Changes to a nanobody modelled against an SGNH/GDSL hydrolase family protein from Schumannella

The target was an SGNH/GDSL hydrolase family protein from Schumannella, possibly a single domain of it, with the sequence: MSPRPVLFLGDSITDAGRRDDPEGLGSGWVRLVHDVLRERGDERPILNRGISGDRAVDLARRWQSDAIDLDPELLTVYVGVNDTWRRFDSGLETSAGEFESVYAGLLRDSLAHGHPALVLVEPFLVPVTPEQEGWMPDLDGKRAAVDRLAGEFDAVFVPLQTVLGLAARVHGPEAIAADGVHPTPLGAELIAEAWLAAVGVGPRAAD

The starting nanobody (VHH), numbered sequentially along its chain, was: DVQLQASGGGSVQAGGSLRLSCVASQNISDFNAMGWYRQVPGSQRERVALIHLDLKGYAGSVEGRFTISRDNAKNSIYLQMNNLKPEDSAVYYCRAQSLRNYWGQGTQVTVSS

Computed backbone of the complex, before any changes:
Amino acid sequence: MSPRPVLFLGDSITDAGRRDDPEGLGSGWVRLVHDVLRERGDERPILNRGISGDRAVDLARRWQSDAIDLDPELLTVYVGVNDTWRRFDSGLETSAGEFESVYAGLLRDSLAHGHPALVLVEPFLVPVTPEQEGWMPDLDGKRAAVDRLAGEFDAVFVPLQTVLGLAARVHGPEAIAADGVHPTPLGAELIAEAWLAAVGVGPRAAD
Amino acid sequence: DVQLQASGGGSVQAGGSLRLSCVASQNISDFNAMGWYRQVPGSQRERVALIHLDLKGYAGSVEGRFTISRDNAKNSIYLQMNNLKPEDSAVYYCRAQSLRNYWGQGTQVTVSS
Repeated sequence: MSPRPVLFLGDSITDAGRRDDPEGLGSGWVRLVHDVLRERGDERPILNRGISGDRAVDLARRWQSDAIDLDPELLTVYVGVNDTWRRFDSGLETSAGEFESVYAGLLRDSLAHGHPALVLVEPFLVPVTPEQEGWMPDLDGKRAAVDRLAGEFDAVFVPLQTVLGLAARVHGPEAIAADGVHPTPLGAELIAEAWLAAVGVGPRAAD
Repeated sequence: DVQLQASGGGSVQAGGSLRLSCVASQNISDFNAMGWYRQVPGSQRERVALIHLDLKGYAGSVEGRFTISRDNAKNSIYLQMNNLKPEDSAVYYCRAQSLRNYWGQGTQVTVSS
């Protein structure tokens, strides 16, 4: 019997070049998680299905092929910053309520078809411009929605705004995400560490 | 099975303080995160505070007034609530997280103006 995969769905932060990577993992936080899991003897397939630019509705359009059909044992969902970003760069608003409703539908569908364990990653922003400070109220609603969904669906919640926000106070926001959104190598390490801690995997042995 | 018992709620005047406790039936070092949430009837449950590893995070509405802490020897987390406001009135729940979520029974906090 083949083990069911550990599956990562999300946007550019999860994509991180996975579509151009022969191993399909990319060069971001999913790769770092993969390396730690392998060090710890986890042999499950690890699948990255991030797509740059995706919003919750974009995940919904591909949920059958990229989530349900892959039959994951553990399903991670990391989406929301683009839902906010599109309001401010394109006038395409997604309310927190609309975001929550679409997201809940994804979770219900996955639970109905394979009952994976769920991990929901809080979308983060570490503002590097005054304009991005203005995004925060919109993103706050989506962050709260992810937290509520994690409770509602008995999912693991990964508190990235706390983790990355505290790190940004120490190192400066650009050290975490040069454009406030896309993590640096340090930001990716912190995301991977937060995910590993949330699912119960200890620190990397090489550190 | 994991059980969480929240206590310490009560009635207090605005500006007062309360300390909530949450005792777990197993070693809290086995959890990856723990936190406090609150809910007002007719509203959705919201996160107030959390501990993730050694990092502590707070909702903006309580930052500077509330402090979460952990005592592994007593299998407990606490929420020290200072300078309470009527808006803090709610049922407070503790949560522990591993690959599953565990919720305590609520404890009522009522702040009179």

All structures and effects described here were computed from models of the binding interface, and none was measured.

When introduced into the starting nanobody, R95Y and R100K greatly impaired predicted binding. In the parent, these CDR3 arginines formed salt bridges with the target, Arg95 with helical Asp147 and Arg100 with Asp154 in a loop. Tyrosine removed the charge at position 95, whereas lysine kept it at position 100. The mutant could not be placed reliably on the target. Loss of the Asp147 bridge was a plausible cause, but the two changes were not separated.

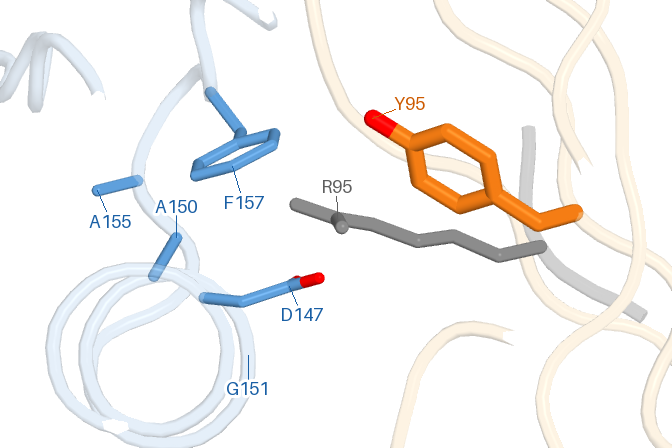
R95Y is shown with target Asp147, Ala150 and Phe157, with the old side chain in gray, the new one in orange and target residues in blue. Here and below, any dashes link polar atoms that lie close in one sampled model; some don't hold up in repeat predictions, and the text doesn't count them.

Comparing the L50T/L99F mutant with the parent, the predicted advantage lay heavily with the parent. Binder Leu50 in CDR2 had rested on target Pro159, and Leu99 in CDR3 on target Val199. Threonine offers less nonpolar surface than leucine, and phenylalanine needs more room. Either might have disturbed the fit, but no dependable model of the complex emerged to show which.

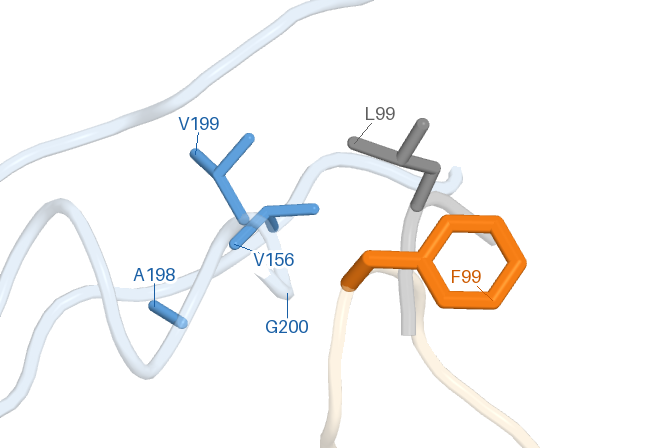
L99F is shown with target Val156, Ala198 and Val199.

Of the parent and the G57S mutant, the better predicted binder was the parent, by a wide margin. Gly57 in CDR2 had only grazed target Thr162, and the mutant had no well-defined binding mode. So slight a contact did not explain so large a loss.

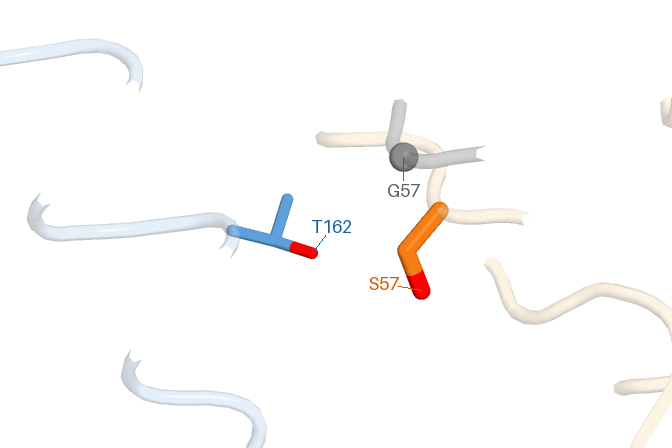
G57S is shown with target Thr162.

The K56I change sharply weakened predicted binding. Lys56 in CDR2 lay at the fringe of the interface, just reaching target Thr162 and Leu166. Isoleucine replaced a flexible, charged side chain with a branched, nonpolar one, and the mutant's position on the target became uncertain. The parent's contacts offered no clear reason.

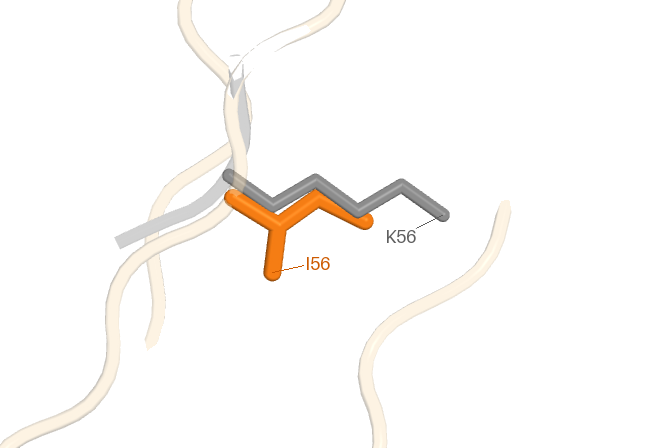
K56I is shown with no target residue close enough to be drawn.

For N32H with S98K, the computed comparison strongly favored the parent. Asn32 in CDR1 had lain against target Ala197 and Ala198 and hydrogen-bonded to the Ala198 backbone, while Ser98 in CDR3 had skimmed target Val156 and Ala198. Both replacements were larger and might have crowded the end of this helix, although the mutant gave no trustworthy complex in which to check.

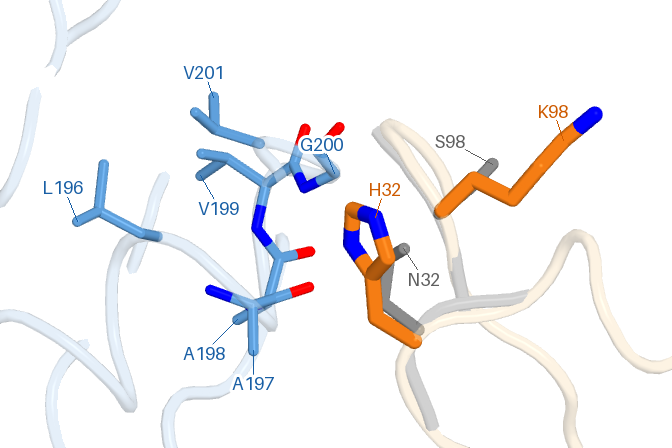
N32H and S98K are shown with target Ala197, Ala198 and Val199, with the mutant superimposed on the parent's pose.

Between the parent and the L50Y/R100F mutant, the parent was expected to bind far better. The changes put a bulky ring where binder Leu50 had met target Pro159 and removed the salt bridge from binder Arg100 to target Asp154. No reliable arrangement of the two proteins was found, and neither change could be singled out.

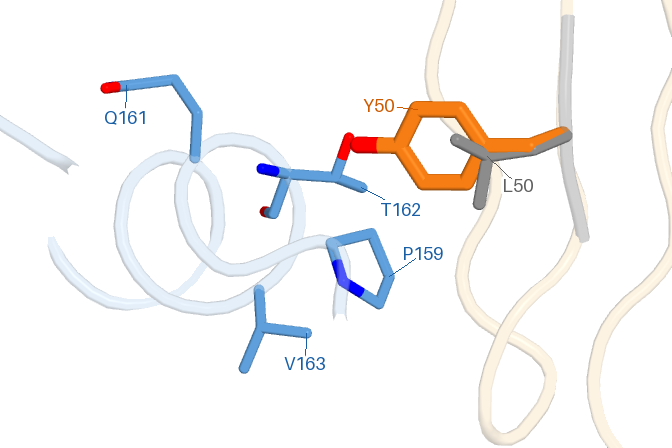
L50Y is shown with target Pro159, Thr162 and Val163, with the mutant superimposed on the parent's pose.

Introducing R100Y and N101K caused a large fall in predicted binding. Besides the Arg100 salt bridge, this stretch of CDR3 had contributed hydrogen bonds from the Asn101 backbone to target Asp154 and from Asn101 to the backbone of target Ala155. Moving the positive charge along by one residue did not preserve a well-defined complex, so the fate of these bonds was unknown.

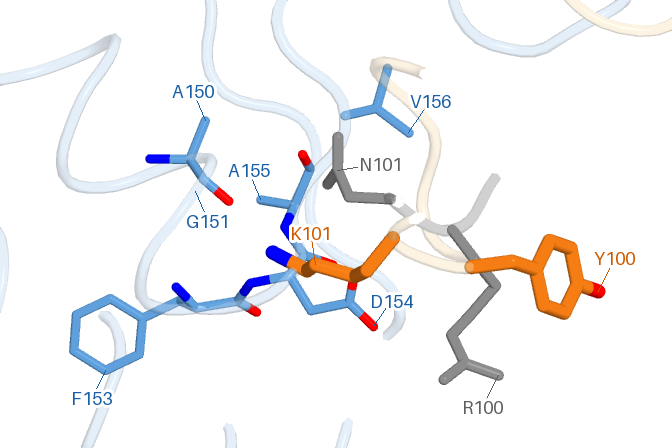
R100Y and N101K are shown with target Ala150, Asp154 and Ala155, with the mutant superimposed on the parent's pose.

With S98V set against the parent, the parent held a large predicted advantage. Valine added a branched, nonpolar group at a CDR3 position that had made only glancing contact with target Val156 and Ala198. The mutant could not be positioned with any certainty, which those contacts did not explain. Such repeated losses, even after peripheral changes, suggested that the parent's modelled binding mode was fragile.

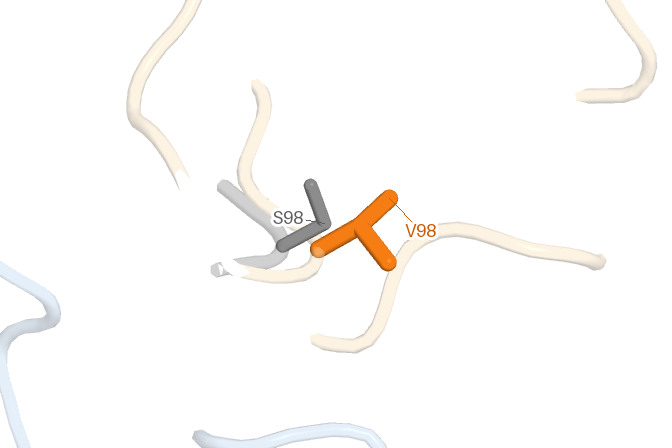
S98V is shown with no target residue close enough to be drawn.

Of the parent and the R100H mutant, the mutant was by far the better predicted binder. In place of the arginine's salt bridge, His100 hydrogen-bonded to target Asp154 and lay against it, while binder Asn32 lost contact with target Ala197. A compact polar ring may have suited this loop aspartate better than a long, flexible cation. The lysine, phenylalanine and tyrosine tried here had each accompanied another change and so offered no clean comparison. R100H was carried forward into the new parent.

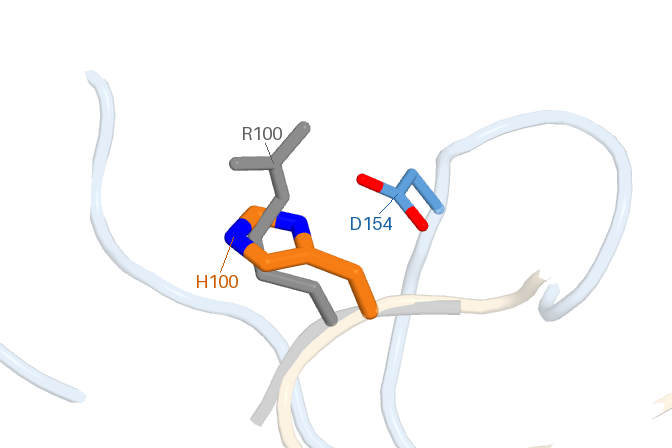
R100H is shown with target Asp154.

Added to this parent, L55Y and N101L impaired predicted binding. In CDR2, Tyr55 covered the same target residues as the leucine had, Val163 and Leu166. Leu101 kept its main-chain hydrogen bond to target Asp154 and touched Ala150, but lacked the asparagine's bonds to the backbone of target Ala150 and Ala155. Elsewhere, binder His52 lost contact with target Ala197 and Ala198, and binder Asn32 regained Ala197. The missing hydrogen bonds were a likely cost, though the tyrosine may also have contributed.

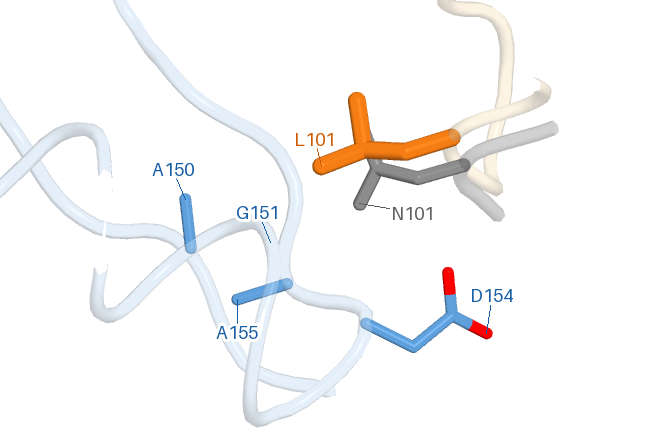
N101L is shown with target Ala150, Asp154 and Ala155.

The comparison of L50Y/R95L with the parent went strongly to the parent in predicted binding. Tyr50 stayed on target Pro159 and added a hydrogen bond to Thr162, but Leu95 made no stable contact in place of the salt bridge to target Asp147. Binder Tyr37 also lost its hydrogen bond to Asp147, and binder Asn32 exchanged its contacts with Ala198 for one with Ala197. New packing of framework Gln44 on target Glu152 and Arg47 on Asp147 did not compensate. As with the earlier mutant containing R95Y, the result suggested that Asp147 needed its arginine partner, although neither mutant isolated position 95.

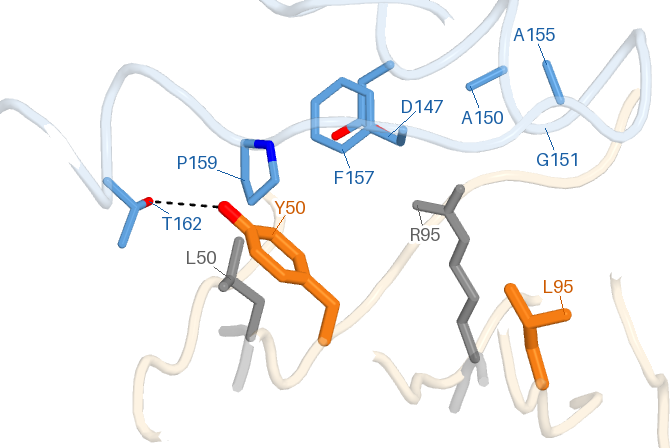
L50Y and R95L are shown with target Asp147, Pro159 and Thr162.

Of the parent and the G57L mutant, the parent was predicted to bind much more strongly. Leucine put a large nonpolar group where binder Gly57 had only brushed target Thr162, and no dependable complex resulted. Crowding was possible, but the smaller serine had also fared badly in the starting design, so size was not a sufficient explanation.

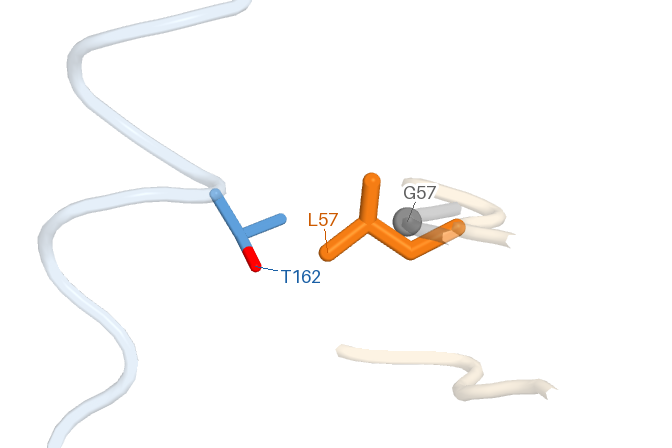
G57L is shown with target Thr162.

Introduced together, N32S and G57S improved predicted binding. Ser32 still touched target Ala198 but lacked the asparagine's hydrogen bond to its backbone. Ser57 settled against target Thr162 and hydrogen-bonded to it, a natural pairing of small hydroxyl-bearing residues. Binder Arg47 lost contact with target Phe157, and binder His52 with Ala197 and Ala198. Because G57S alone had been strongly unfavorable in the starting design, its value appeared to depend on the surrounding sequence, perhaps on His100 or Ser32. Both changes were kept in the new parent.

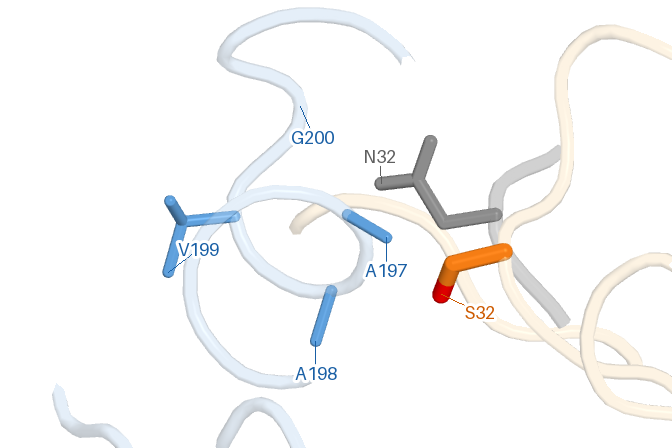
N32S is shown with target Ala197, Ala198 and Val199.

When H52F was compared with this parent, the predicted advantage went to the mutant. His52 in CDR2 had by then rested only on target Pro159. Phe52 kept that contact and also reached helical Val163, Ala194 and Ala198. These target side chains are all nonpolar, so the larger, more hydrophobic ring probably covered them better than histidine could. This mutant became the parent.

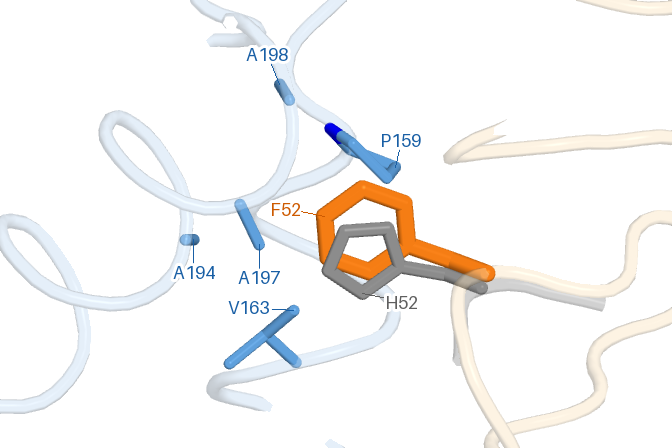
H52F is shown with target Pro159, Val163, Ala194 and Ala198.

Of the parent and the S32N mutant, neither was clearly the better predicted binder. Restoring asparagine kept the contact with target Ala198 and recovered both the hydrogen bond to its backbone and the contact with Ala197, without evident benefit. This suggested that the earlier paired gain owed more to Ser57 than to Ser32. The parent was retained.

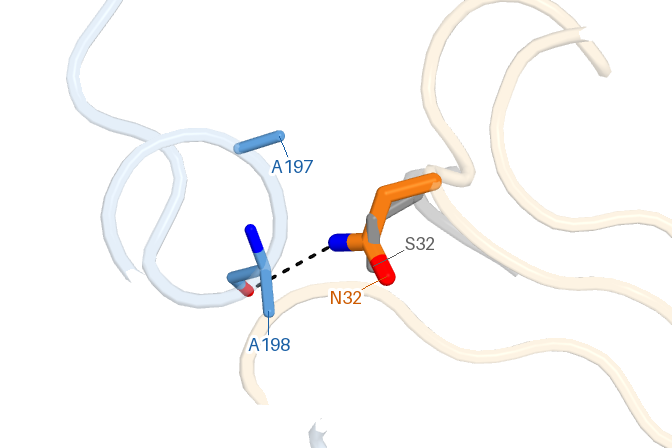
S32N is shown with target Ala197 and Ala198.

The best design overall carried N32S, H52F, G57S and R100H. Its interface was modelled with confidence, and it was predicted to bind far better than the starting nanobody. Its sequence was: DVQLQASGGGSVQAGGSLRLSCVASQNISDFSAMGWYRQVPGSQRERVALIFLDLKSYAGSVEGRFTISRDNAKNSIYLQMNNLKPEDSAVYYCRAQSLHNYWGQGTQVTVSS

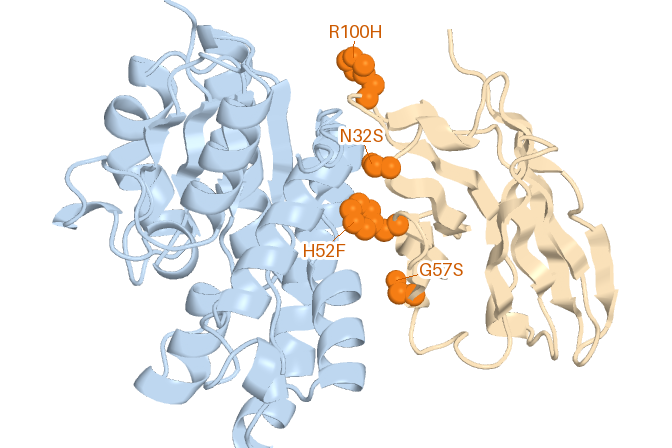
The whole final complex is shown with the target in pale blue, the binder in pale orange and the side chains that differ from the start as orange spheres.

Overall, the predictions favored nonpolar CDR2 side chains over the target's hydrophobic surface: Phe52 across Pro159, Val163, Ala194 and Ala198, with Leu50 on Pro159, Leu53 on Ala197 and Leu55 on Val163 and Leu166. Polar partners were favored elsewhere, notably His100 at target Asp154, Asn101 at the backbone of target Ala150 and Ala155, and, in the later designs, Ser57 at target Thr162. Target Asp147 was held by binder Arg95, Arg47 and Tyr37, with Arg47 also bridging to Glu122. Binder Gln44 on target Arg148, Gln97 on the Val156–Phe157 strand and Leu99 on Val199 completed the interface, though none was tested individually. Position 32 accepted serine or asparagine. The predictions argued against leucine at position 57 and, in the starting design, against isoleucine at 56 and valine at 98. Less directly, from paired changes, they argued against removing the charge of Arg95 or the hydrogen-bonding amide of Asn101.